# Reading a nanobody interface on a fungal PH domain-containing protein

The target is a PH domain-containing protein from the leotiomyceta group of fungi, and the sequence used here may be just one of its domains.

Target sequence: MFYNALIRTHHITSRKKVSALKRAADIHNCFVLLRSGGCPGIMYVEAKDQDAVESWVTVVRKLRYKDFQLATRPGPLHDENQTELRGQKQVPQTKMRDTRAGLSEVETVKEFGSLMEQRGVWKWWRKGMGYVG

The site centres on a target helix running through Lys110, Glu111, Ser114, Leu115 and Gln118. Beside it lie a strand spanning Leu103 to Val106 and a loop carrying Asp98 and Arg100. The binder is a nanobody with three binding loops, CDR1, CDR2 and CDR3.

Starting nanobody: EVQLVESGGGLVKPGGSLRLSCAASGFTDNALLDAWFRQAPGKEREFVSKIYVTGDIEYADSVKGRFTISRDNAKNSLYLQMNSLRAEDTAVYYCARAVIRDYKRAYIWGQGTLVTVSS

Residues are numbered sequentially along each chain, not by an antibody scheme. All structures and binding effects here are computed, not measured. Each design is made from, and compared with, the best one so far, called the parent sequence.

## CDR3 at the strand, CDR1 at the helix

Is Y103G, in CDR3, predicted to help or hurt binding?

Result: It helps, in the prediction. The binder's Tyr103 rests against target Gly102 and Leu103 and hydrogen-bonds to the backbone of Ala101. Glycine trades these contacts for a backbone-to-backbone hydrogen bond with target Glu105, while binder Arg105 stops packing against target Glu111. Removing the ring may let the loop settle more comfortably along the strand. Y103G is carried forward.

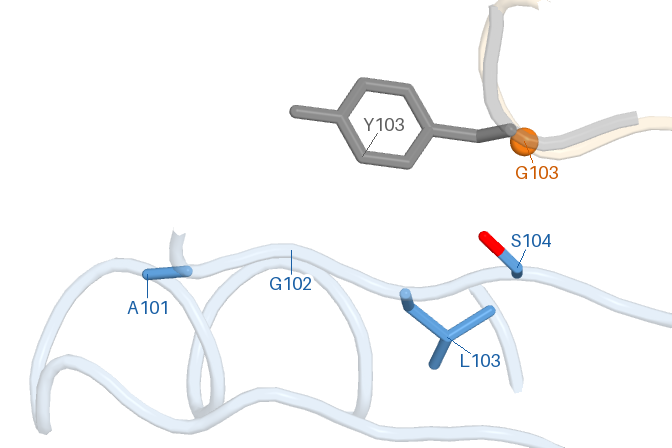
Y103G beside target Ala101 to Ser104, with the old side chain in gray, the new residue in orange and the target's residues in blue. Here and below, any dashes link polar atoms that lie close in one sampled model; the description keeps to bonds found in a majority of the models.

Is modelled binding impaired by A31D, in CDR1?

Result: Yes, it is predicted to be severely impaired. The binder's Ala31 makes a backbone hydrogen bond to target Gln118, but with aspartate the nanobody cannot be placed reliably. An added negative charge may be unwelcome near a helix that already bears Glu111 and Glu117. The parent sequence stays.

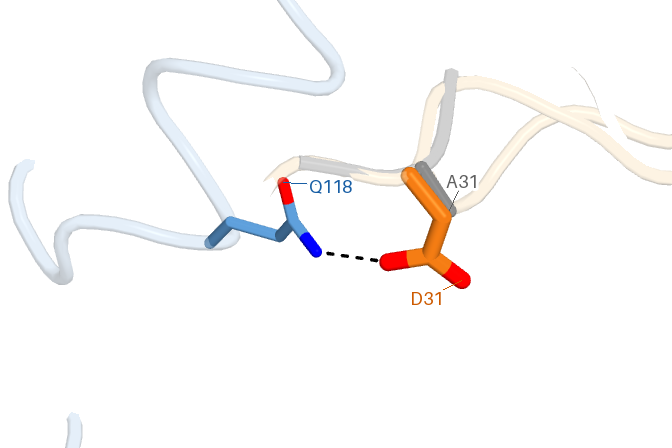
A31D with target Gln118.

How would you classify the joint effect of T28S, D29S and A31I on predicted affinity: enhancing, neutral or detrimental?

Result: Enhancing, as modelled. Binder position 28 has no stable contact before or after. Asp29 grazes target Lys95 and Gln118, Ser29 only the latter, and Ile31 keeps the backbone bond to Gln118. In CDR2, Val53 gains contact with target Glu117. These small shifts do not single out any one mutation, and all three join the parent sequence.

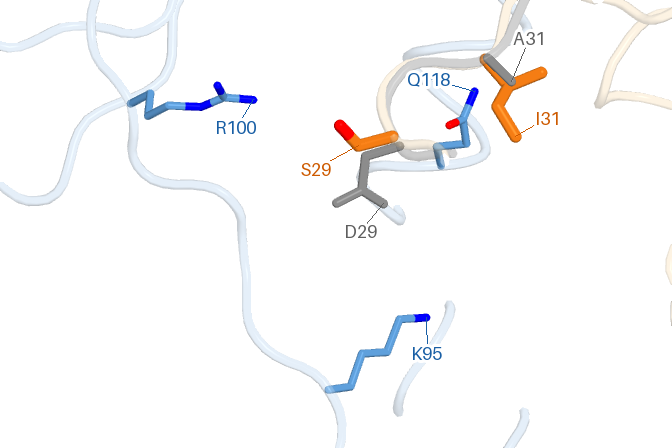
A31I and D29S with target Lys95, Arg100 and Gln118.

Is the L32R design, altered in CDR1, predicted to improve on the parent sequence?

Result: No, it is a large step backward. The binder's Leu32 nestles against target Glu111 and Leu115 and makes a backbone hydrogen bond to Ser114. With arginine, no dependable complex emerges. A long, charged side chain probably suits this partly nonpolar patch poorly, even with a glutamate nearby. Leucine stays.

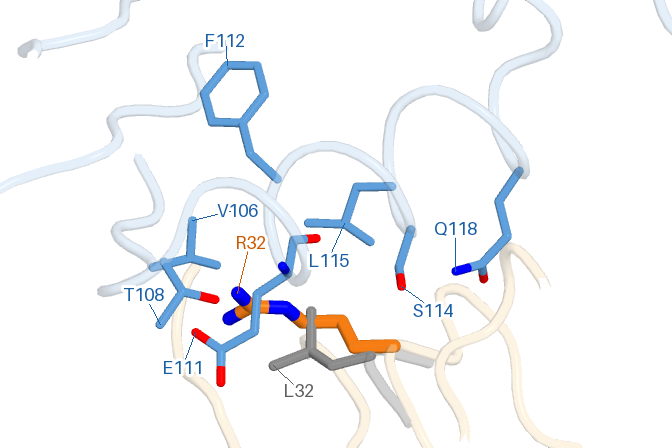
L32R laid onto the parent's pose, among target residues including Val106, Glu111, Ser114 and Leu115.

Do N30P, I31Q and G103Y together help or hurt computed binding?

Result: They are predicted to hurt badly. The binder's Asn30 has a backbone hydrogen bond to target Gln118, whereas proline, which lacks an amide hydrogen, only brushes Leu115 and Gln118. Gln31 keeps its own backbone bond. In CDR2, Tyr52 loses contact with target Glu111, and Val53 loses its bond to Ser114 and its packing against Glu117.

The restored Tyr103 lies against target Gly102, Leu103 and Ser104 and retains the backbone bond to Glu105, so that bond does not require glycine. Proline is a plausible culprit, but this design cannot isolate it. None of the three is kept.

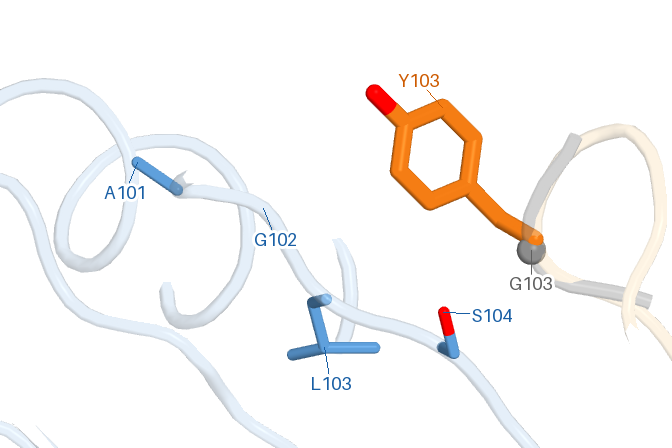
G103Y with target Ala101, Gly102, Leu103 and Ser104.

## Charged groups around the helix

Is predicted binding impaired by R105K, in CDR3?

Result: Not at all; it is predicted to be enhanced. Both the old arginine and the new lysine form a salt bridge with target Glu111, so the contacts do not explain the gain. Lys105 enters the parent sequence.

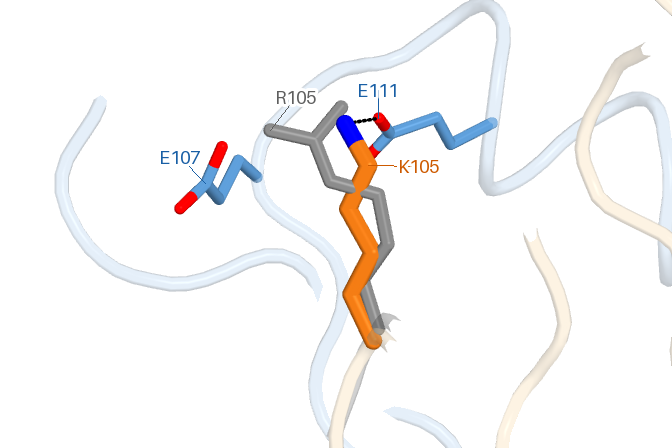
R105K with target Glu107 and Glu111.

Is the effect of N30R, in CDR1, on modelled affinity enhancing, neutral or detrimental?

Result: Enhancing, by prediction. Asn30 offers only its backbone bond to target Gln118. Arginine keeps that bond, packs against target Phe31 and Arg100, forms a salt bridge with Asp98 and hydrogen-bonds to the backbone of Arg100. Binder Ser29 also gains a hydrogen bond to Arg100. The new positive charge sits close to target Arg100 and Arg119, but the added contacts appear to outweigh any repulsion. N30R is carried forward.

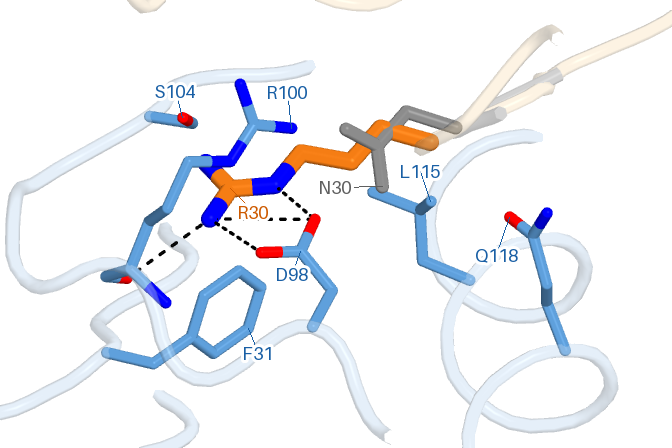
N30R among target Phe31, Asp98, Arg100, Ser104, Leu115 and Gln118.

Would you expect the R30L design to improve on the parent sequence?

Result: No, it is a predicted step backward. Leucine keeps the backbone bond to target Gln118 and rests against Phe31 and Leu115. However, the salt bridge to Asp98 and the hydrogen bonds to Arg100, including the one from binder Ser29, disappear. Nonpolar packing seems unable to replace that polar network, and Arg30 stays.

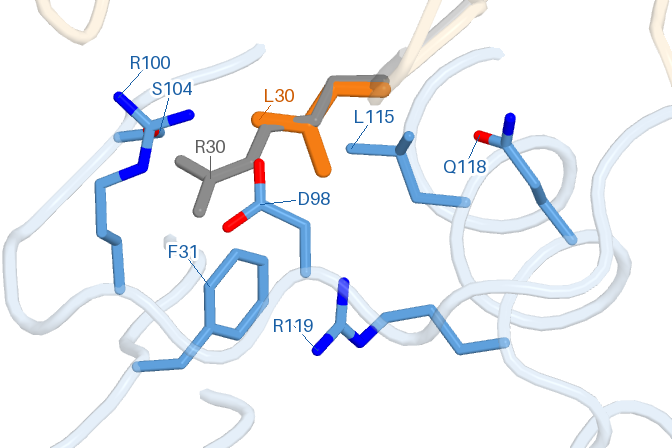
R30L among target residues including Phe31, Asp98, Arg100 and Leu115.

Does L33Y, in CDR1, help or hurt predicted binding?

Result: Neither; the design fares about the same. Leucine and tyrosine both merely skim target Glu111, which may be why the swap matters so little. Binder Ile100 picks up contact with target Val106 without evident benefit. The parent sequence keeps Leu33.

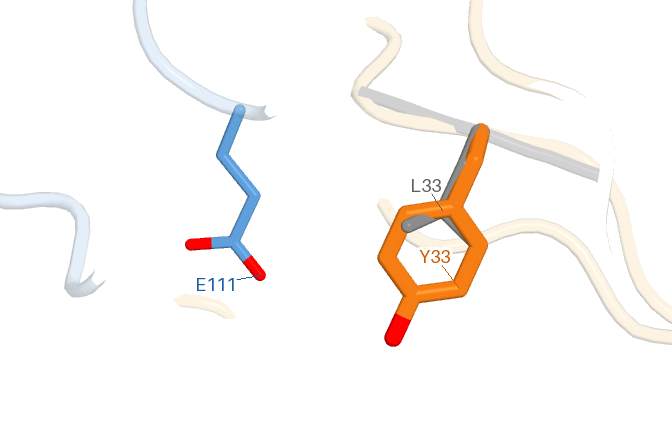
L33Y with target Glu111.

Is computed binding impaired by R30G in CDR1 combined with K104P and K105S in CDR3?

Result: Yes, the predicted loss is large. Gly30 gives up arginine's network and scarcely reaches target Gln118. The binder's Lys104, though near target Arg15, forms a salt bridge with Glu105 that proline cannot make. Ser105 exchanges the salt bridge to target Glu111 for a backbone bond with Glu105.

Elsewhere, binder Thr54 and Arg101 gain contacts while Ser29 and Val53 lose some. Stripping positive charges from opposite the target's acidic residues probably costs a good deal, although this design alone cannot divide the blame. All three mutations are dropped.

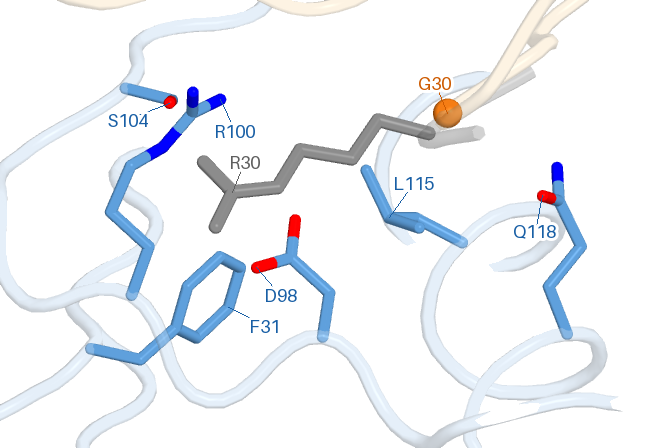
R30G from the combined design, with target residues including Phe31, Asp98, Arg100 and Gln118.

How would you classify R30G alone for predicted affinity: enhancing, neutral or detrimental?

Result: Detrimental, as computed. Glycine only grazes target Leu115 and Gln118. The contacts with Phe31, Asp98 and Arg100 go, as do the backbone bond to Gln118 and binder Ser29's bond to Arg100. The decline is smaller than in the combined design, suggesting that K104P, K105S or both add harm there. Arg30 is retained.

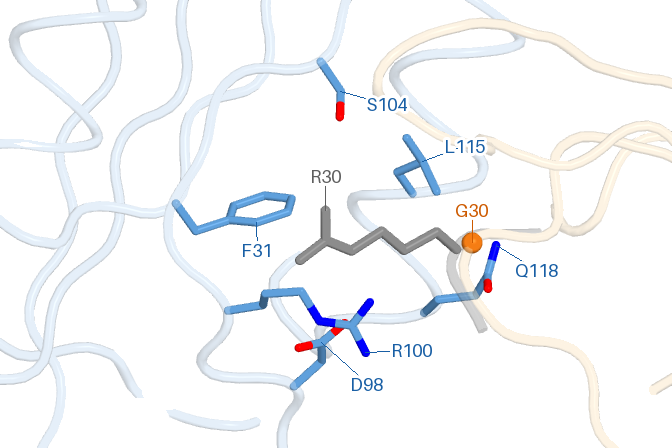
R30G alone, with target Phe31, Asp98, Arg100, Ser104, Leu115 and Gln118.

## The patch between strand and helix, and its rim

Is the L32E design predicted to be an improvement on the parent sequence?

Result: No, it falls far behind. In the parent sequence, Leu32 sits against target Val106, Glu111 and Leu115, with its backbone bonded to Ser114. The glutamate design yields no trustworthy arrangement. A carboxylate here would presumably shed water to lie among nonpolar groups while also facing the negative charge of Glu111. The mutation is not kept.

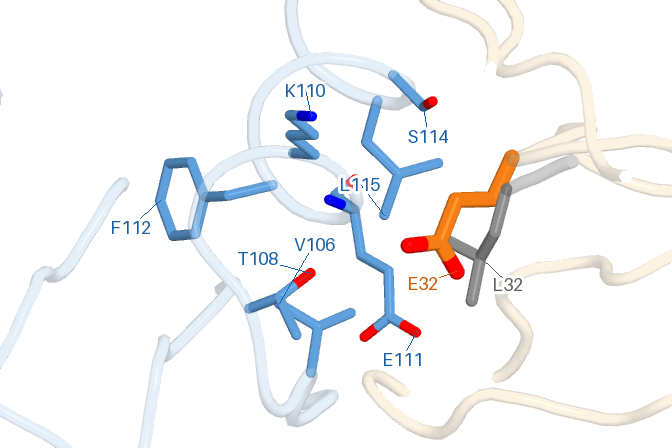
L32E laid onto the parent's pose, among target residues including Val106, Glu111, Phe112 and Leu115.

Does L32F help or hurt modelled binding?

Result: It is predicted to hurt greatly. Phenylalanine is nonpolar, like the leucine that fits against target Val106, Glu111 and Leu115, yet the nanobody's placement again becomes uncertain. Since arginine, glutamate and phenylalanine all fare so poorly, the patch probably selects for size and shape as well as hydrophobicity. Leu32 remains.

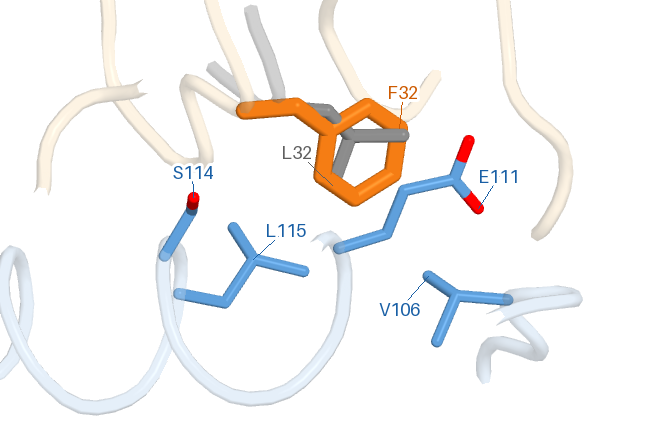
L32F with target Val106, Glu111, Ser114 and Leu115.

Is predicted binding impaired by I31N, D56Y and I100W, one mutation in each CDR?

Result: Yes, heavily impaired in the model. Beforehand, binder Ile31 has its backbone bond to target Gln118, Asp56 lightly touches target Lys110, and Ile100 leans on target Ser104. Afterward, the complex is too uncertain for contacts to be read. The bulky rings might crowd the interface, but no single mutation can be held responsible. The parent sequence is unchanged.

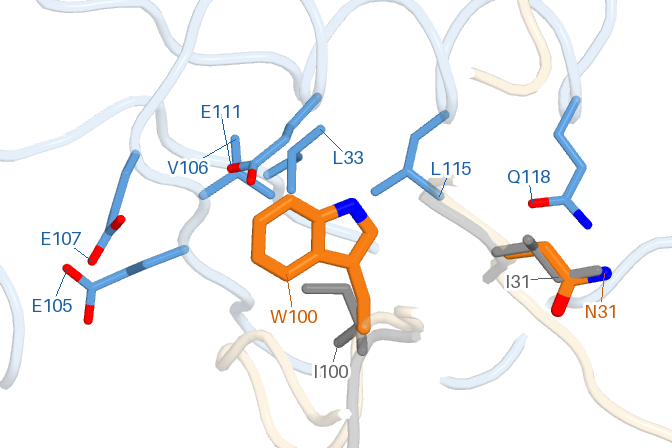
I100W and I31N laid onto the parent's pose, with target residues including Glu105, Val106, Leu115 and Gln118.

Is the effect of R30K on computed affinity enhancing, neutral or detrimental?

Result: Detrimental, in the prediction. Lysine preserves the positive charge and the backbone bond to target Gln118, but loses the Asp98 salt bridge, the packing against Phe31 and Arg100, and the bond to the Arg100 backbone. Binder Ser29 also lets go of Arg100, while the like-charge approach to that residue persists. Arginine's flat guanidinium group, with its longer reach and several hydrogen-bond donors, seems to supply what charge alone cannot. Arg30 stays.

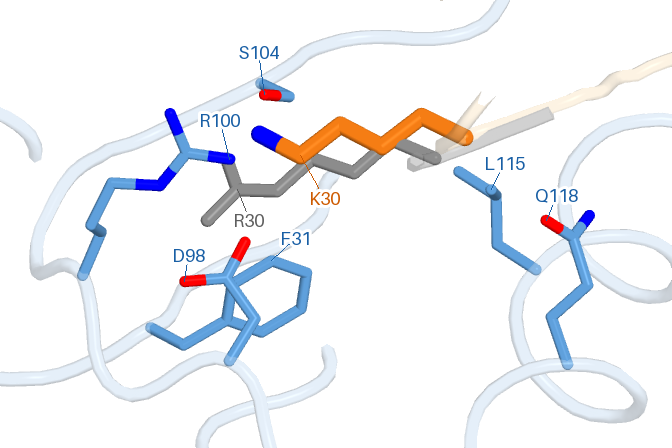
R30K among target residues including Phe31, Asp98, Arg100 and Gln118.

## The interface as a whole

The best design carries T28S, D29S, N30R, A31I, Y103G and R105K. It is predicted to bind far better than the starting nanobody, and its interface is modelled with confidence.

Final nanobody: EVQLVESGGGLVKPGGSLRLSCAASGFSSRILLDAWFRQAPGKEREFVSKIYVTGDIEYADSVKGRFTISRDNAKNSLYLQMNSLRAEDTAVYYCARAVIRDGKKAYIWGQGTLVTVSS

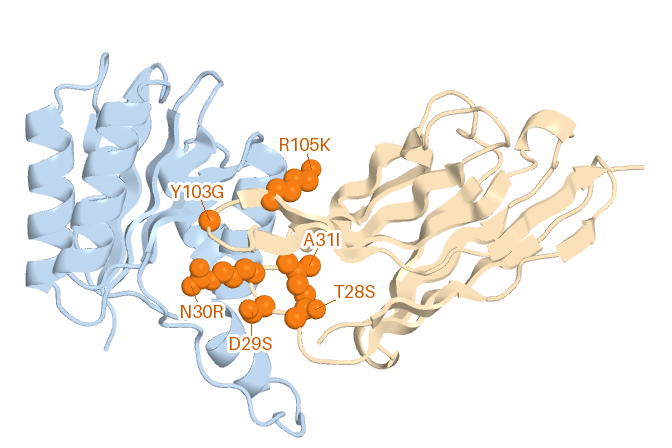
The whole final complex, with the target in pale blue, the binder in pale orange and the side chains that differ from the start as orange spheres.

In CDR1, the predictions favor leucine at position 32, fitted against target Val106, Glu111 and Leu115, and arginine at 30, reaching target Phe31, Asp98 and Arg100. Binder positions 30 and 31 both hold target Gln118 through backbone bonds. Isoleucine at 31 is favored as part of a set with serines at 28 and 29, while position 33 accepts leucine or tyrosine.

In CDR3, they favor glycine over tyrosine at 103 and lysine over arginine at 105, opposite target Glu111, with Lys104 pairing with target Glu105. In the modelled CDR2, Tyr52, Val53 and Thr54 cover the helix and Glu58 pairs with target Lys110, though no design tests alternatives there.

The predictions argue against charged or aromatic replacements for Leu32, aspartate at 31, and leucine, glycine or even lysine in place of Arg30. Prolines at 30 or 104, serine at 105, amide side chains at 31 and large rings at 56 or 100 also deserve caution, although they appear only within unfavorable combinations.